# Fitting a nanobody to the helices of a PIN domain

The surface this nanobody covers is mostly helical, a patch of leucines and valines bordered by acidic side chains and an arginine. It belongs to a bacterial PIN domain-containing protein.

Target sequence: MVLVDTNVLIDVLEDDPQWAEWSVTRLRQLSAAHELAINPIVYAELSLAFEQVEELETVVSDLQLRFMEIPRAALFLAGKAFMRYRRKGGMKHNVLPDFFIGAHAAVAELPLLTRDTRRYRTYFPTVHVISPDA

Starting nanobody: QLQLVESGGGLVQAGGSMRLSCAASGSISTYVMGWHRQAPGKQRELVAAIGILKTKYDDSVKGRFTISRDNTKNTVYLQMNSLKVEDTAVYYCARIDMGRNRPSYWGQGTQVTVSS

Here is the predicted structure of the unmutated complex.
């Protein structure tokens, strides 16, 4: 099972001129050997691109994405990781998408497919990150 | 504006084979690409579709037709085998944005005629 970050899916949905080909290639490769998953945070972030829930559900079906609930242990870890971020001078006050996603991957021991690795490597060093940099 | 140009149509005897091509003027890699057909006096119907991960076929063509894509050439193919007179139609290439139910772009069509 591979947890897929929002930025990879947005690359595809927006046909990003720089990243769409990379994101499509990695989704195809990983889907051949693994089930792909998203969580509630990724789902909510994707919802910004659609007017109707049925449109997003069509994308979930087209990409064969499994919806995985976030374990309570991961929610707790996300809060603790955000506290460390704030103590290191982090400026965000409200939304922790990366912390929920990274904590979910860490607790459930899932590889994480993402384009943006810095926060995940800093706050969730045990997570196997699949990215353009690797 | 995206252009889709079909080719490969023509006359073929029943039981024969034919390959249709659809050249896109832009990237298709993130999209669902489809082949539709319209027989005389009938509505345009989906024949086959290919997304990033999965394909879909109309029941009438399963096992006989194969859709494929080459993203590096921005081209979609329809291999048609064991052709029947009932397959006679104008065949259209289409591009569908992911998450949408209908094509945003259509080709001009290519005639396929299957003679007995």
């Amino acid at each position: 099972m591979v947890l897929v970050d929002t930025n990879v899916l947005i690359d595809v949905l927006e046909d990003d001129p720089q990243w769409a080909e990379w994101s499509v290639t990695r989704l195809r490769q990983l889907s051949a050997a693994h089930e792909l998953a998203i969580n509630p945070i990724v789902y909510a972030e994707l919802s910004l691109a659609f007017e109707q829930v049925e449109e997003l559900e069509t994308v979930v079906s087209d990409l064969q994405l499994r919806f995985m609930e976030i374990p309570r242990a991961a929610l707790f870890l996300a809060g603790k990781a955000f506290m460390r971020y704030r103590r290191k001078g982090g400026m965000k006050h409200n939304v922790l998408p990366d912390f929920f996603i990274g904590a979910h991957a860490a607790v459930a021991e899932l590889p994480l497919l993402t384009r943006d690795t810095r926060r995940y490597r800093t706050y969730f060093p045990t997570v196997h990150v699949i990215s353009p940099d690797a | 504006q995206l252009q889709l140009v079909e080719s490969g149509g023509g006359l073929v005897q029943a039981g024969g084979s034919m390959r249709l091509s659809c050249a896109a003027s832009g990237s298709i890699s993130t999209y669902v690409m489809g082949w539709h057909r319209q027989a005389p006096g009938k509505q345009r119907e989906l024949v086959a579709a290919i997304g990033i991960l999965k394909t879909k076929y109309d029941d009438s063509v399963k096992g006989r037709f194969t859709i494929s894509r080459d993203n590096t050439k921005n081209t979609v193919y329809l291999q048609m085998n064991s052709l029947k007179v009932e397959d006679t139609a104008v065949y259209y290439c289409a591009r569908i944005d992911m998450g949408r139910n209908r094509p945003s772009y259509w080709g001009q069509g290519t005639q396929v005629t299957v003679s007995s």

Every structure and every verdict on binding here comes from computation, not experiment. Each design is compared with the parent sequence, meaning the best one so far, and its replacements carry forward only if it scores above that parent. Numbering is sequential along each chain, not by an antibody scheme.

## The hydrophobic patch and its borders

What happens when I52Y in CDR2 is paired with G99N in CDR3? The design scores far below the parent sequence. The binder's Ile52 rests against target Val24 and Leu63, while Gly99 only grazes the helix around target Val59. The variant cannot be placed reliably. Tyrosine may be too bulky here, though either replacement could be responsible.

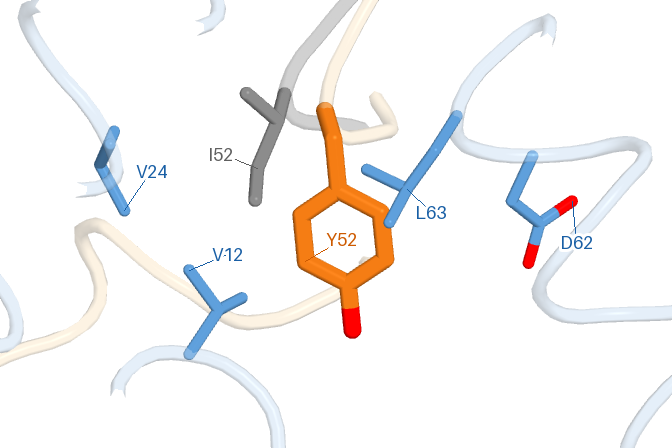
I52Y overlaid on the parent's pose, with the old side chain gray, the new one orange, and target Val12, Val24, Asp62 and Leu63 blue. The close-ups each come from a single predicted structure, whose polar contacts are dashed; a bond that most other predictions lack is treated as absent in the text.

How do T30S and V32L fare in CDR1? They score below the parent sequence, with no dependable pose. The binder's Thr30 hydrogen-bonds to target Asp15 and touches Val12 and Val24, whereas its Val32 hardly reaches target Asp62. Serine keeps the hydroxyl but lacks a methyl group, which may cost packing, although V32L could also matter.

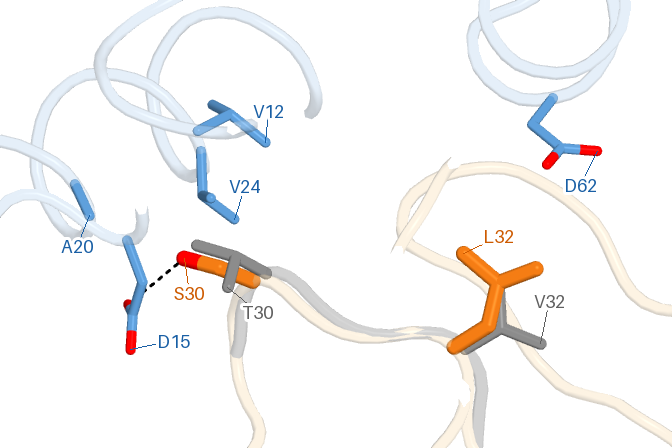
T30S and V32L beside target Val12, Asp15, Val24 and Asp62.

What about T30Y with L53E? This pair lands far below the parent sequence. The binder's Leu53 normally lies among target Arg28, Ser31, Leu63 and Gln64, and the new contacts are uncertain. A charge at that site and a large ring in place of Thr30 are both plausible liabilities.

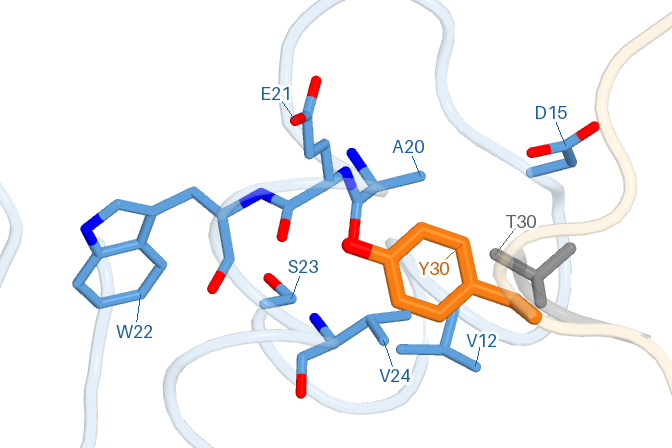
T30Y overlaid on the parent's pose, near target Val12, Asp15, Ala20 and Val24.

Where do K54W and G99R leave the design? Far below the parent sequence, and without a trustworthy binding geometry. The binder's Lys54 makes a hydrogen bond to target Ser61 and a salt bridge to Asp62. Tryptophan cannot supply that charge, and arginine needs much more room than glycine, so both may contribute.

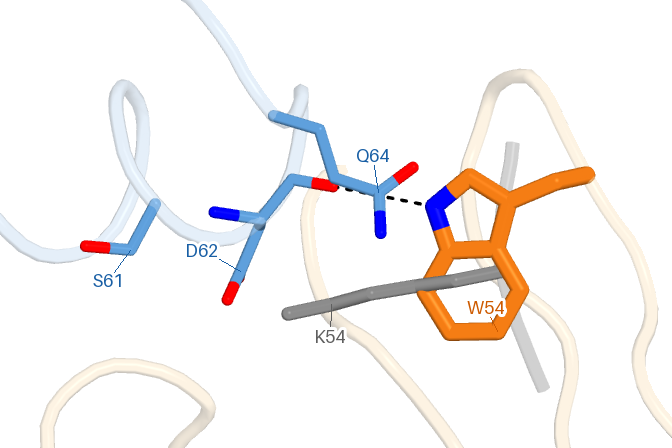
K54W beside target Ser61, Asp62 and Gln64.

How does S27A combine with I52Q? The result scores far below the parent sequence, and its placement is unresolved. The binder's Ser27 has no steady target contact, so suspicion falls on I52Q, which would bring a polar amide against target Val24 and Leu63. The pair alone cannot prove that.

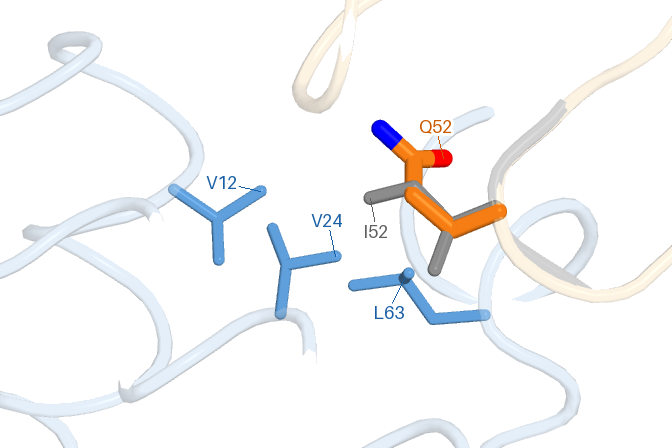
I52Q overlaid on the parent's pose, with target Val12, Val24 and Leu63.

And T30M together with M98L? That design falls far below the parent sequence. The binder's Met98 reaches target Val12, Leu13, Val59 and Leu63, a cluster that shorter, branched leucine may fit poorly. Methionine at position 30 also removes the hydroxyl facing target Asp15. No reliable pose emerges, and the two effects cannot be separated.

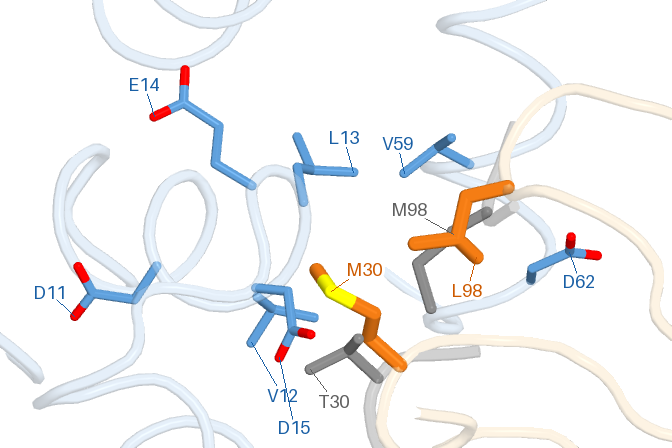
T30M and M98L near target Val12, Leu13, Asp15 and Val59.

## CDR1 and CDR3 at the rim

What does Y31Q do alone? It scores above the parent sequence and is carried forward. Glutamine keeps the hydrogen bond to target Asp15 while giving up the ring's packing there. Elsewhere, binder Ser29 and Ile52 gain backbone hydrogen bonds to target Arg28, and binder Thr30 meets target Glu21. The slimmer side chain may let the loops settle closer.

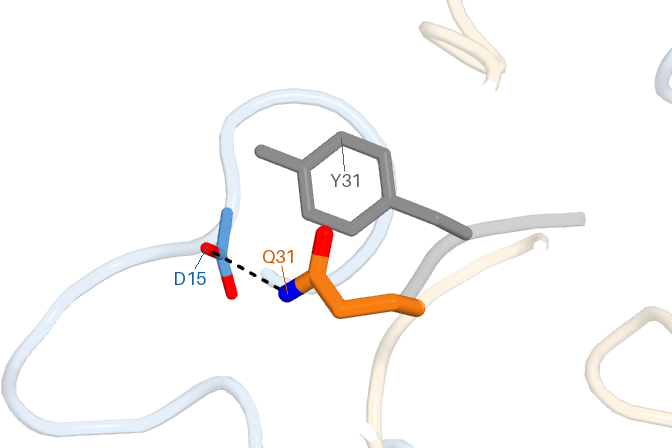
Y31Q beside target Asp15.

What follows from G99I and N101F in CDR3? The design ranks above the parent sequence, and both replacements stay. Glycine and asparagine only brush the surface, but Ile99 sits against target Leu13, Ala49 and Phe50, and Phe101 against target Thr58. Together, the added nonpolar contacts appear to outweigh a lost hydrogen bond from binder Lys54 to the backbone of target Ser61.

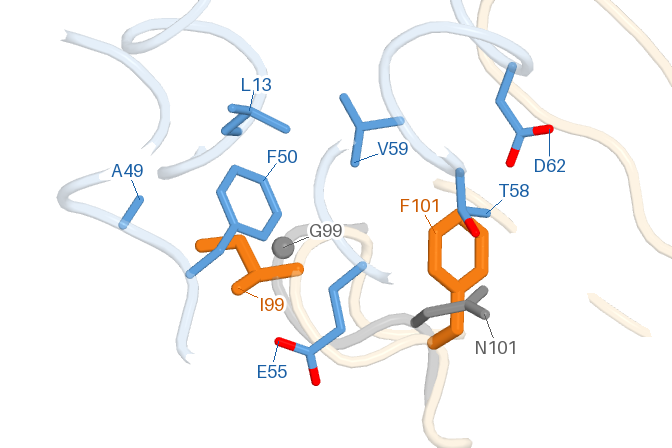
G99I and N101F with target Leu13, Ala49, Phe50 and Thr58.

How does S27Y compare? It scores below the parent sequence. Where serine makes no lasting contact, tyrosine just skims target Glu21. Binder Phe101 gains contact with target Val59, but hydrogen bonds vanish between binder Ser29 and target Glu21, and between binder Arg100 and the backbone of target Ala49. Those losses may explain the drop.

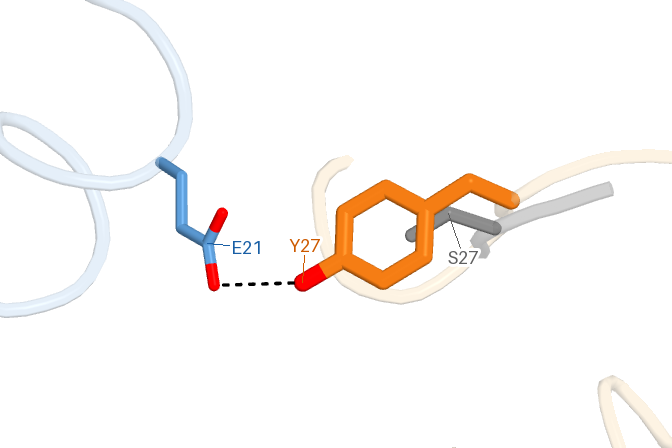
S27Y near target Glu21.

## Around the target's Arg28 helix

What does L53E do by itself? It puts the design far below the parent sequence, with no credible pose. Nearby target Arg28 might seem a partner for glutamate, but leucine also contacts target Leu63, Ser31 and Gln64. Stripping water from a carboxylate there probably costs more than a salt bridge could repay.

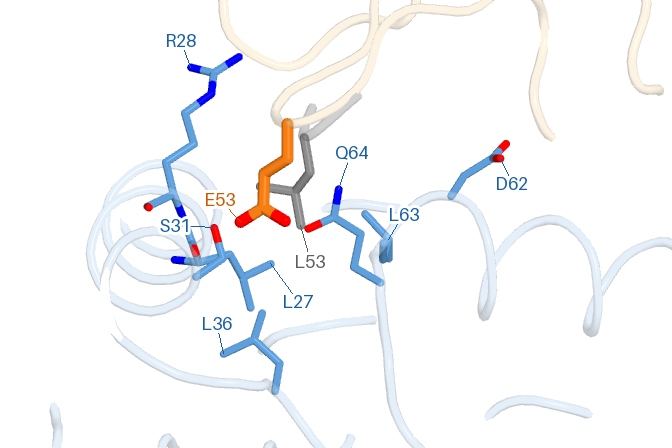
L53E overlaid on the parent's pose, among target Arg28, Ser31, Leu63 and Gln64.

Does the shorter acid in L53D behave differently? No, it also scores far below the parent sequence and cannot be positioned with confidence. Aspartate branches much as leucine does, which suggests that this site needs nonpolar character as well as shape.

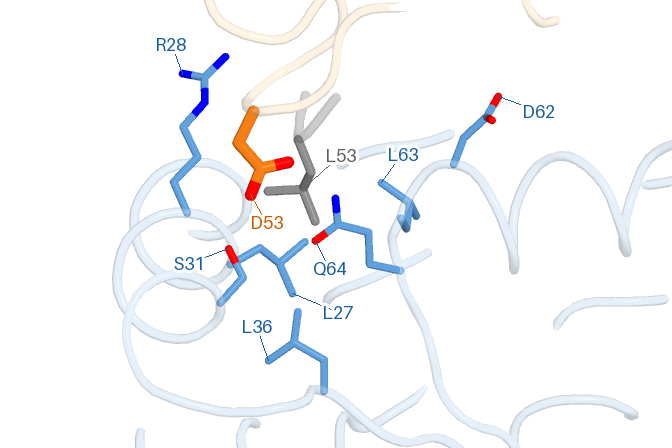
L53D overlaid on the parent's pose, near target Arg28, Ser31, Asp62 and Leu63.

What of Q31N with L53M? The design scores about level with the parent sequence, which stays in place. Asparagine preserves the hydrogen bond to target Asp15, and methionine keeps leucine's contacts while adding target Leu27. Binder Arg95 also gains a salt bridge to Asp15. A flexible hydrophobic residue seems acceptable at position 53, though the contacts do not explain why the extras bring no gain.

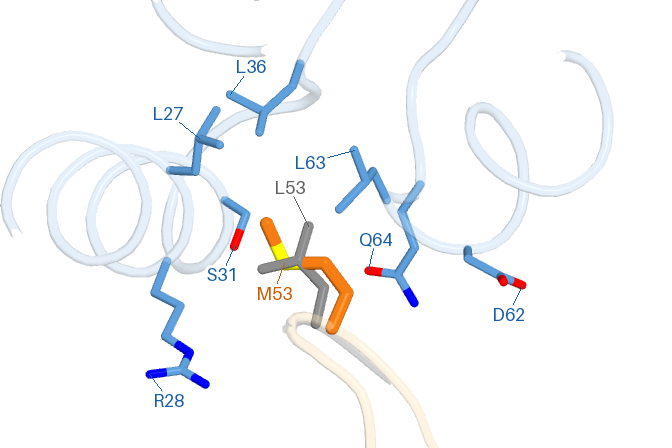
L53M among target Leu27, Arg28, Ser31, Leu63 and Gln64.

How does T30L fare alone? It comes in far below the parent sequence, its pose uncertain. In the parent, Thr30 hydrogen-bonds to target Asp15 and nestles against Ala20, Glu21 and Val24. Leucine is larger and has no hydroxyl. A snug site that uses both threonine's hydroxyl and its methyl would fit all the replacements tried here.

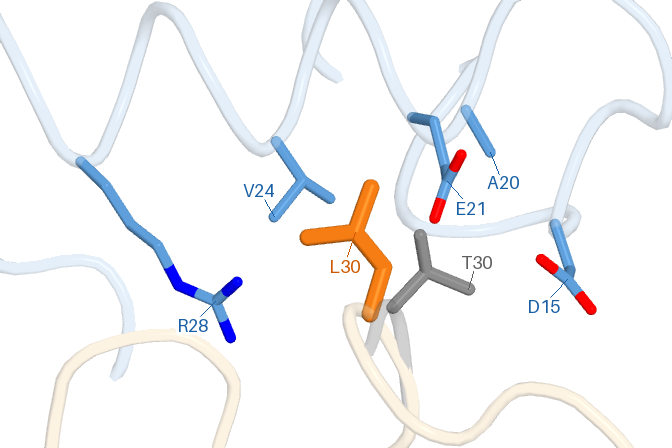
T30L overlaid on the parent's pose, with target Asp15, Ala20, Glu21 and Val24.

What happens with S29Y and Q31M? The pair scores above the parent sequence and is kept. Tyr29 gives up serine's hydrogen bond to target Glu21 but lies along Glu21, Val24, Thr25 and Arg28, hydrogen-bonding to Thr25 and retaining the backbone bond to Arg28. Met31 loses glutamine's hydrogen bond and scarcely meets target Asp15, which now forms a salt bridge with binder Arg95. The ring's broad contact is a plausible source of the gain, but neither replacement is tested alone.

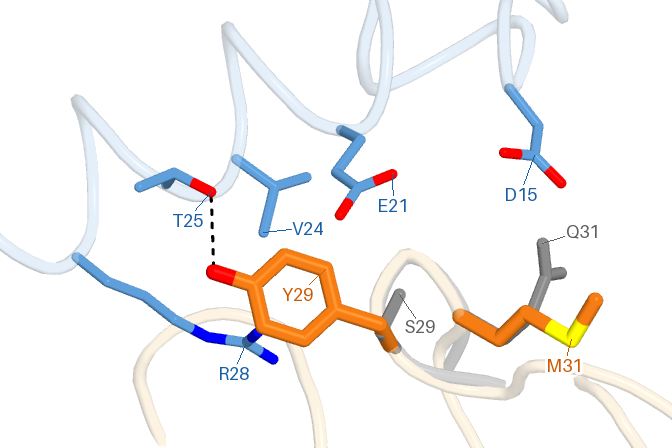
S29Y and Q31M with target Asp15, Glu21, Val24, Thr25 and Arg28.

Where does L53H rank? Far below the parent sequence. Leucine's fit against target Arg28, Ser31, Leu63 and Gln64 gives way to an unresolved pose. Histidine is usually neutral, so polarity or a rigid ring may be enough to upset this site.

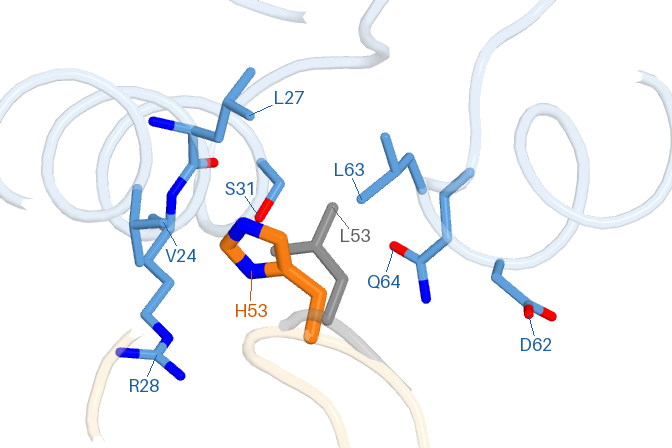
L53H overlaid on the parent's pose, beside target Arg28, Ser31, Leu63 and Gln64.

What do Y29S and M98L do together? They score far below the parent sequence. Serine retains the backbone hydrogen bond to target Arg28 but loses the ring's packing and its bond to Thr25. Leu98 touches only target Leu13, where methionine also reaches Val12 and Leu63. The interface thins in both places, and both probably contribute.

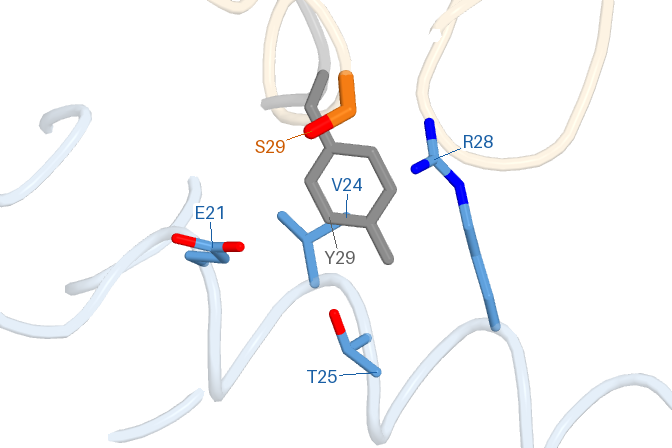
Y29S beside target Glu21, Val24, Thr25 and Arg28.

## The whole interface

The best design carries S29Y, Y31M, G99I and N101F relative to the start. It scores far above the starting nanobody, and its interface is predicted with confidence.

Its sequence: QLQLVESGGGLVQAGGSMRLSCAASGSIYTMVMGWHRQAPGKQRELVAAIGILKTKYDDSVKGRFTISRDNTKNTVYLQMNSLKVEDTAVYYCARIDMIRFRPSYWGQGTQVTVSS

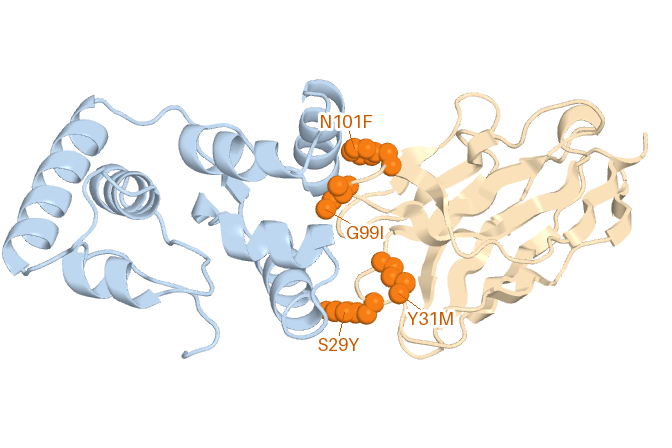
The final complex, with the target pale blue, the binder pale orange and the side chains that differ from the start as orange spheres.

The predictions favor a nonpolar center on the binder: Ile52 against target Val24 and Leu63, leucine or methionine at position 53, and Met98 reaching target Val12, Leu13 and Leu63. They also favor designs that widen the footprint, with Tyr29 along the target's Arg28 helix and the Ile99 and Phe101 pair extending toward target Ala49 and Thr58.

Around that center, the modelled interface gives the target's acids polar partners. Binder Thr30 and Arg95 engage target Asp15, while binder Lys54 and Lys56 meet target Ser61 and Asp62. Binder position 31 is more forgiving, with glutamine preferred to tyrosine, and asparagine or methionine tolerated in combination with other replacements. Framework Arg69 lies near target Arg28, a possible repulsion that remains untested.

The clearest things to avoid in the binder are acids or histidine at position 53, leucine at 30 and tyrosine at 27. Paired replacements also argue, less directly, against other substitutes for Thr30, polar or aromatic residues at 52, tryptophan at 54, leucine at 98, and asparagine or arginine at 99.